Student: The target is a Knr4/Smi1-like domain-containing protein.

Target sequence: MLDELEEALPALRAHRRSDLPPVDWAFIEREVGCAFPADFVELSTYYPPFVLDEFLSVHVPEAGRERNFVSGIRQMTGTLTSLRDDGMSHGHVPSPEPGGLVPWGDSCDGDDFYWRTGGDGPDDWTVLVAGRNDDWCEFRGSLTQYLAGLVKGTVAPDGLPPDFPVDNPTVETN

Starting minibinder: SYPGVSSIVLQTLRQYVKDADITITKESDDSFFVVFHGPNGTYKLNLTRAELEVLLELLKQEA

Here is the predicted structure of the unmutated complex.
Amino acid sequence: MLDELEEALPALRAHRRSDLPPVDWAFIEREVGCAFPADFVELSTYYPPFVLDEFLSVHVPEAGRERNFVSGIRQMTGTLTSLRDDGMSHGHVPSPEPGGLVPWGDSCDGDDFYWRTGGDGPDDWTVLVAGRNDDWCEFRGSLTQYLAGLVKGTVAPDGLPPDFPVDNPTVETN
Amino acid sequence: SYPGVSSIVLQTLRQYVKDADITITKESDDSFFVVFHGPNGTYKLNLTRAELEVLLELLKQEA
């Protein structure tokens, strides 16, 4: 599942680990109230949380820090809930409301990145970007397809700076 | 509402100020790198001057 992303982004592949302790996904699923896409679960098997191009933070959970992952989801969900309550979320709602959003990342400019839930389970979820300037954009594919597409230039950075990402972007962990 | 500040940025700031230690580094006249050290994580944002003024107002309300 990660092959397209790893081929597109060698800087990520350079961080691939085979010795990461397992993430407690049962705890996360219980606390968040849903299962997660298989590509994201696989990403957590081989990679720590990372930042693409010094810009896009992908909130991969870590073993022993599952509470931090859950807390990040709750905080971003609070932002979305406030936007929805003010009529400023363009009709988007937080999970677990039907079709609601689940956060997975953010940028240093305040762009927020979500899955749009729905379909027959988490593997059908799409990507929803809430750009800081109120540009809300959907990518009809998985998180790993979105990231690979951004890096390859086959997915436009809608809602994001037009020069993101640069060619051969960096990946930082920590 | 605040002129020059989107609703997304406003609500993000409202969440990030809760129980956080905040450091601010001036990058330019209209660009500030802000780090929020909260109890469950660290959050980083590039803010304009108008957005920084909103952050300061929110901190006054939290007191």
């Amino acid at each position: 599942m990660l092959d397209e992303l790893e081929e597109a982004l060698p800087a990520l592949r350079a961080h691939r680990r085979s010795d990461l302790p397992p993430v407690d996904w049962a705890f996360i699923e219980r606390e968040v109230g849903c299962a997660f896409p298989a590509d994201f679960v696989e990403l957590s098997t081989y990679y720590p949380p990372f930042v693409l191009d010094e810009f896009l933070s992908v909130h991969v959970p870590e073993a022993g820090r599952e509470r931090n992952f859950v807390s990040g989801i709750r905080q971003m969900t609070g932002t979305l809930t406030s936007l929805r309550d003010d009529g400023m979320s363009h009709g988007h709602v937080p999970s677990p409301e039907p079709g609601g959003l689940v956060p997975w990342g953010d940028s240093c400019d305040g762009d927020d990145f979500y899955w749009r839930t729905g379909g027959d389970g988490p593997d059908d979820w799409t990507v929803l970007v809430a750009g800081r300037n109120d540009d809300w954009c959907e990518f009809r594919g998985s998180l790993t397809q979105y990231l690979a597409g951004l890096v390859k230039g086959t997915v436009a950075p809608d809602g994001l700076p037009p020069d993101f990402p640069v060619d051969n972007p960096t990946v930082e962990t920590n | 509402s605040y002129p020059g500040v989107s609703s997304i940025v406003l609500q993000t700031l409202r969440q990030y100020v809760k129980d956080a230690d905040i450091t601010i580094t001036k990058e330019s006249d209209d660009s500030f790198f802000v780090v929020f050290h909260g109890p469950n994580g660290t959050y980083k944002l590039n803010l304009t001057r108008a957005e920084l003024e909103v952050l300061l107002e929110l901190l006054k309300q939290e007191a």

Tutor: All structures and binding effects here are predictions from modelled interfaces, not measurements.

Student: Is the binder's I8F variant predicted to bind more strongly or more weakly than the start?

Tutor: Far more weakly, so the start remains the incumbent, our best design so far. I8, in helix 1, rests against target L83, A130 and W136. Phenylalanine may be too bulky there, but the variant has no reliable pose to inspect.

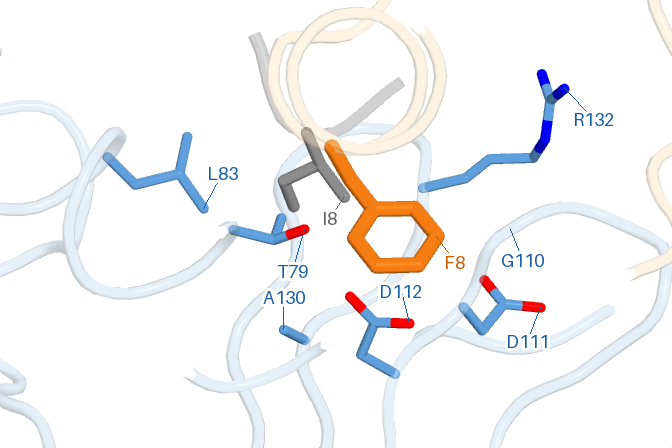
I8F overlaid on the earlier pose near target L83 and A130, with the old side chain gray, the new one orange and target residues blue. Only one of the repeated predictions is pictured each time, with dashes for its possible hydrogen bonds; the text goes by what most predictions agree on, which may be fewer bonds.

Student: Does I8Q favour binding or disfavour it?

Tutor: It heavily disfavours predicted binding. A polar amide replaces the hydrophobic side chain, and this variant cannot be placed with confidence, leaving the cause uncertain. The incumbent stays.

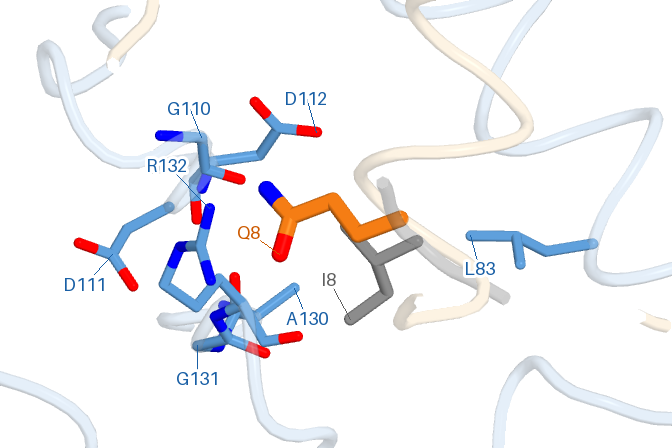
I8Q overlaid on the earlier pose near target L83, D112 and A130.

Student: Any binding penalty from N40F?

Tutor: None; it's a predicted bonus. This binder loop residue keeps touching target S71 and now also lies against N68, hydrogen-bonding to it through the binder's backbone. The larger side chain may seat the loop better. N40F joins the incumbent.

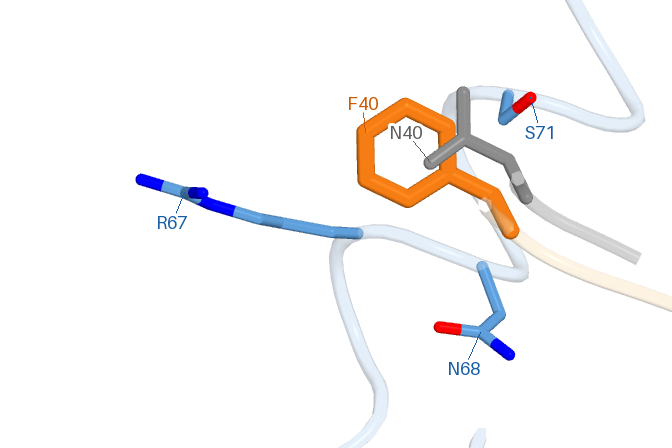
N40F beside target R67, N68 and S71.

Student: Is the L45H variant stronger or weaker than the incumbent?

Tutor: Far weaker, by prediction. L45, in strand 3, only grazes target S107 through G110, and the histidine variant has no dependable pose. Such light contacts don't explain the loss; perhaps leucine supports the binder's own fold.

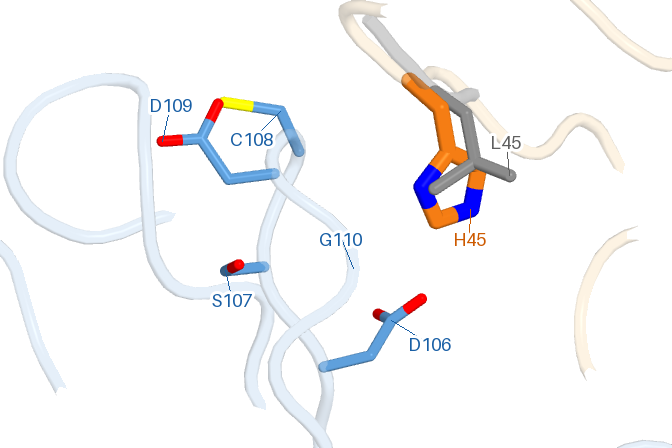
L45H beside target D106 through G110.

Student: Does Q11L help binding or hurt it?

Tutor: It is expected to hurt badly. Q11, in helix 1, meets target T79, S82 and L83, and in the starting model it hydrogen-bonds to D86. Leucine yields no trustworthy placement, possibly because this spot needs a polar tip.

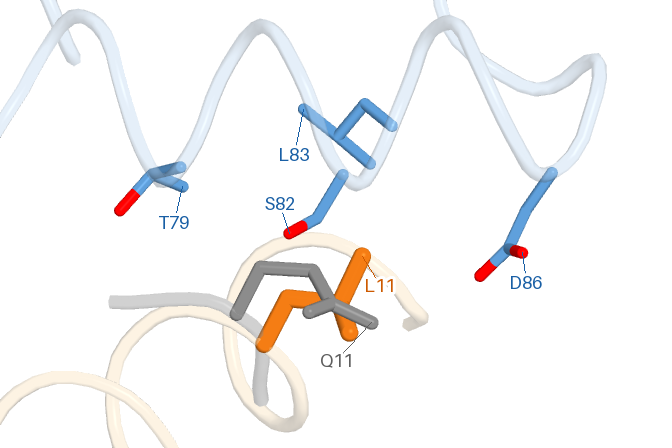
Q11L among target T79, S82, L83 and D86.

Student: Any penalty from I8Q, now with F40 present?

Tutor: None; predicted binding improves, and I8Q is carried forward. Position 8 trades its contacts with target L83, A130 and W136 for hydrogen bonds to D112 and the G110 backbone. It also leans on R132 and bonds through its own backbone to D134. Nearby, binder S6 gains contact with target N133 and the S7 backbone bonds to D134, while binder Q11 loses target T79.

This polar network plausibly repays the lost hydrophobic packing. The same edit fares far worse without F40, so background matters, though the contacts don't show why.

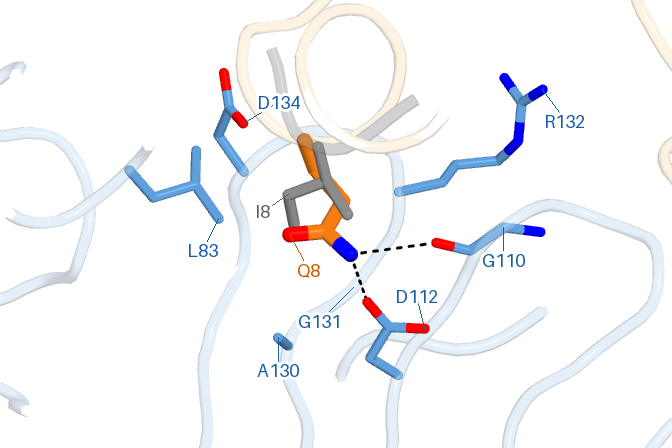
I8Q among target G110, D112, R132 and D134.

Student: Does K44R make a stronger or weaker binder?

Tutor: Neither; it is predicted about on par with the incumbent. Both positive side chains, on strand 3, merely brush target S107 and C108. K44 stays.

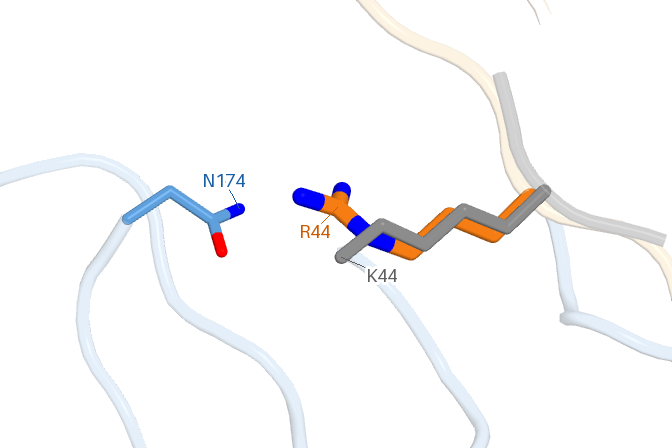
K44R with target N174.

Student: Is Q15H favourable for binding or unfavourable?

Tutor: Unfavourable in the model, so Q15 stays. This helix 1 residue lies against target G78 and T79. Histidine keeps both contacts and adds hydrogen bonds to S82, to the G78 backbone and, from its own backbone, to Q75. Those gains don't explain the decline: extra bonds need not mean a better design.

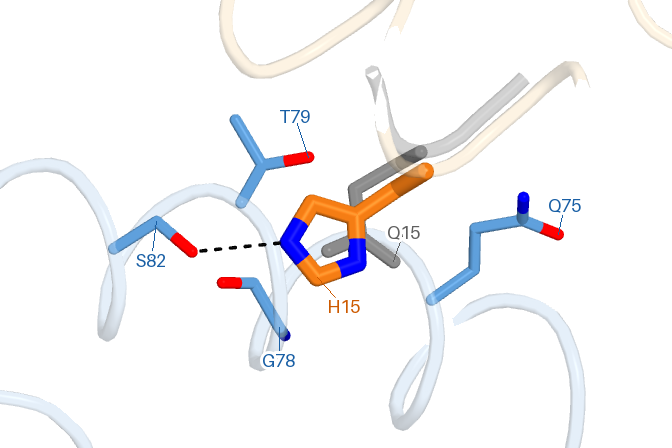
Q15H near target Q75, G78, T79 and S82.

Student: Does F40I cost any binding?

Tutor: No predicted cost, and no bonus either. Isoleucine preserves the loop's backbone hydrogen bond to target N68 and its contact with S71, suggesting that an aromatic ring is dispensable. The incumbent keeps F40.

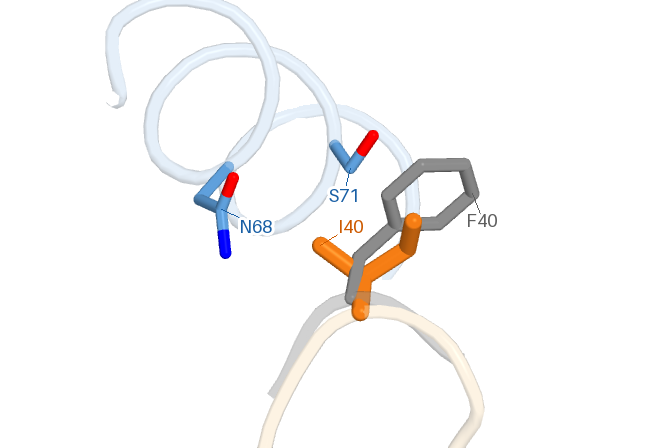
F40I beside target N68 and S71.

Student: Stronger or weaker with E51R?

Tutor: Much weaker, as computed. E51, in helix 2, forms a salt bridge with target R132. The arginine variant has no reliable pose, probably because reversing the charge turns attraction into repulsion.

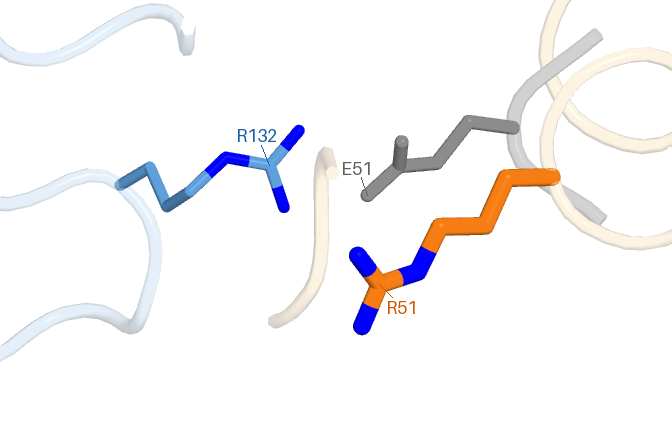
E51R overlaid on the earlier pose beside target R132.

Student: Does V9E favour binding or disfavour it?

Tutor: It strongly disfavours modelled binding. V9, in helix 1, sits against target R132. Glutamate might seem a natural partner for arginine, yet no convincing pose emerges. Perhaps the spot needs compact, nonpolar packing and cannot accommodate a partly buried charge.

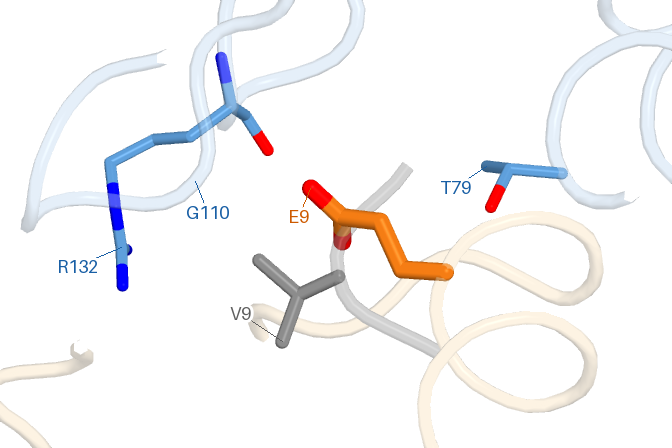
V9E overlaid on the earlier pose near target T79, G110 and R132.

Student: Any binding penalty from S6D?

Tutor: Yes, a large predicted one. S6, in the loop before helix 1, hydrogen-bonds to the backbone of target R132 and touches N133. With aspartate, the placement is uncertain. Its charged side chain cannot donate a hydrogen bond as serine's hydroxyl can, which may matter.

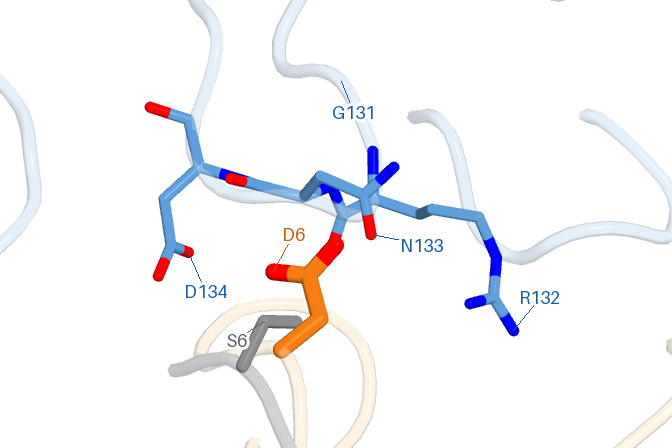
S6D overlaid on the earlier pose near target G131 through D134.

Student: Is the S6Q variant stronger or weaker than the incumbent?

Tutor: Far weaker in the prediction, again without a dependable pose. Glutamine is neutral and can donate hydrogen bonds, so charge alone cannot explain both results. Fitting beside the target's R132 backbone may require a short side chain with a hydroxyl.

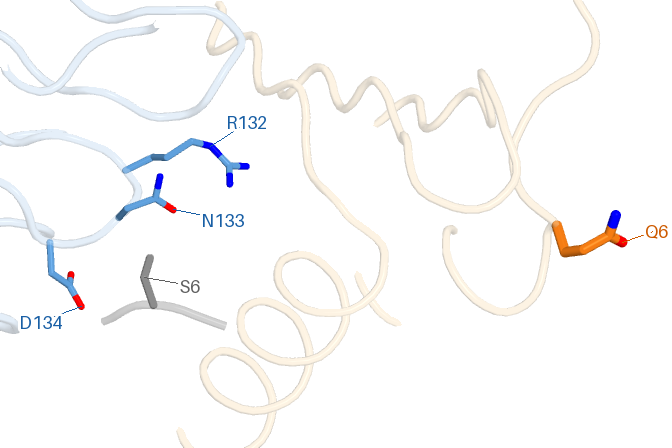
S6Q overlaid on the earlier pose near target R132, N133 and D134.

Student: Does N46F work for binding or against it?

Tutor: Neither, it seems from the model. This strand 3 residue loses a hydrogen bond to target D109 and gains packing against C108. Its backbone bonds to target C108 and R132 persist, which may explain the tolerance. N46 stays.

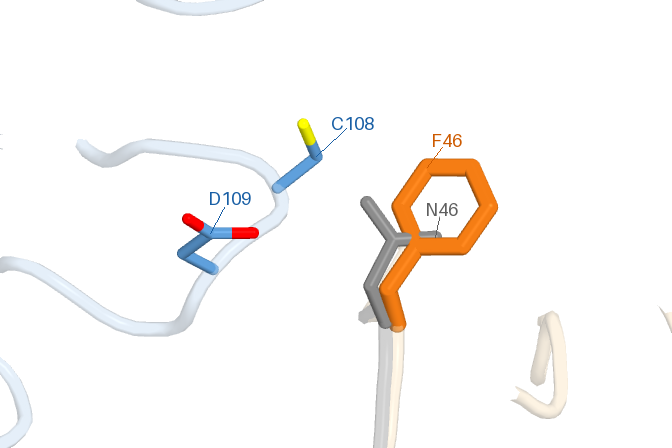
N46F beside target C108 and D109.

Student: Is there a penalty for Y43R?

Tutor: No, a predicted gain, and Y43R enters the incumbent. On strand 3, tyrosine touches and hydrogen-bonds to target Q75. Arginine instead lies against D106 and forms salt bridges with D106 and D112. Binder Q15 shifts its contact from target T79 to Q75, and binder Y16 loses its hydrogen bond to D106. Matching the acidic patch with a positive charge appears to outweigh the losses.

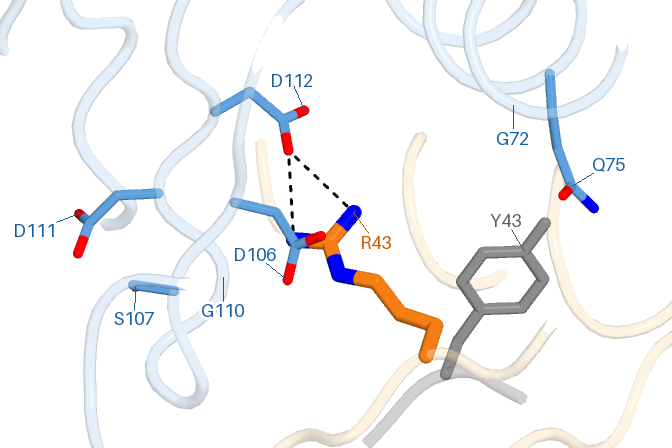
Y43R among target Q75, D106 and D112.

Student: Does S6T strengthen or weaken binding?

Tutor: Neither; computed binding is about level. Threonine retains the bond to the target's R132 backbone and the N133 contact, and also touches D134. That fits a preference for a small residue bearing a hydroxyl. S6 stays.

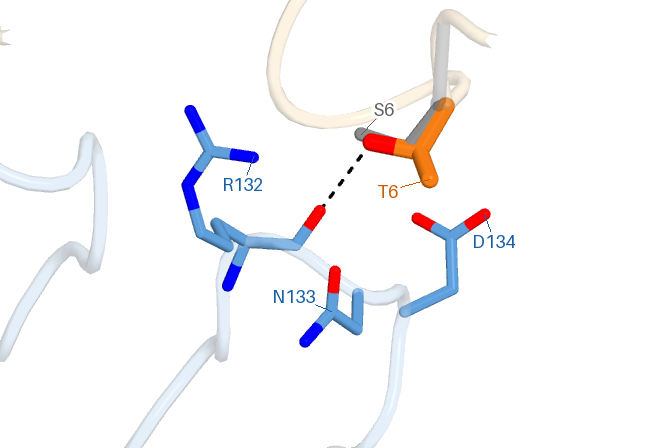
S6T beside target R132, N133 and D134.

Student: Does Y16L favour binding or disfavour it?

Tutor: Neither, the prediction suggests, so Y16 stays. Either side chain reaches target Q75 from helix 1. Binder Q15 exchanges its Q75 contact for T79 and a hydrogen bond to S82. Binder F40 lets go of target N68, while neighbouring P39 takes over the backbone bond. These shifts may roughly cancel.

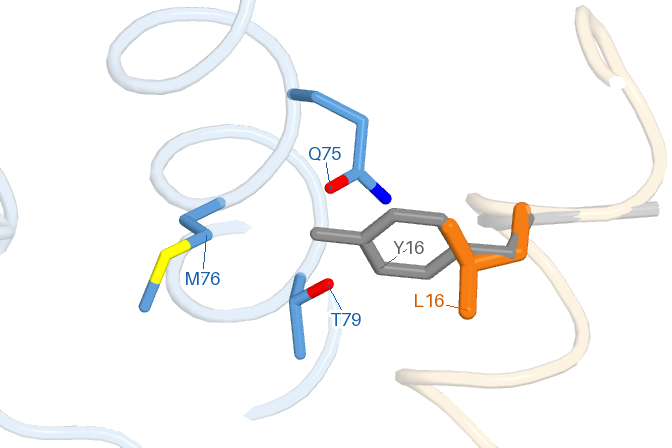
Y16L near target Q75, M76 and T79.

Student: Which design is best overall?

Tutor: The incumbent carrying I8Q, N40F and Y43R, which is predicted to bind far better than the start and has a confidently modelled interface.

Its sequence: SYPGVSSQVLQTLRQYVKDADITITKESDDSFFVVFHGPFGTRKLNLTRAELEVLLELLKQEA

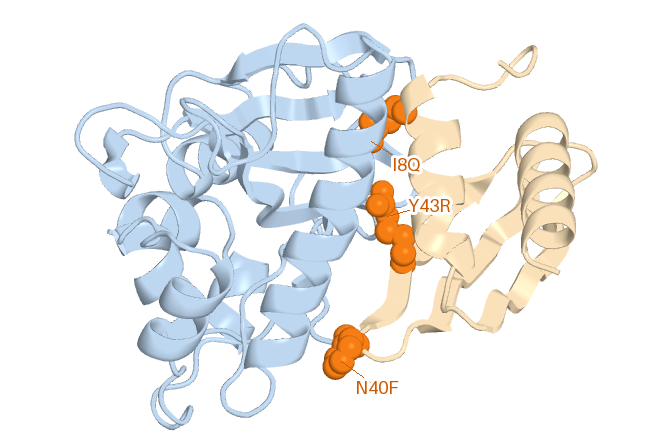
The whole complex, with the target pale blue, the binder pale orange and the I8Q, N40F and Y43R side chains as orange spheres.

Student: What does this target want from a binder?

Tutor: The predictions favour surrounding target R132 with serine or threonine at binder position 6, compact valine at 9 and negatively charged glutamate at 51. For the target's acidic patch, they favour arginine at 43, pairing with D106 and D112, and glutamine at 8, bonding to D112, though glutamine's benefit appears only with F40 already present.

A hydrophobic residue at binder position 40, phenylalanine or isoleucine, suits target N68 and S71. Binder Q11 and Q15 are worth keeping against the target's helical surface, as is L45 despite its scant contact. Position 46 seems to work mainly through its backbone, while 16 tolerates leucine and 44 arginine.

The predictions argue against aspartate or glutamine at 6, phenylalanine at 8, glutamate at 9, leucine at 11, histidine at 15 or 45, and a reversed charge at 51.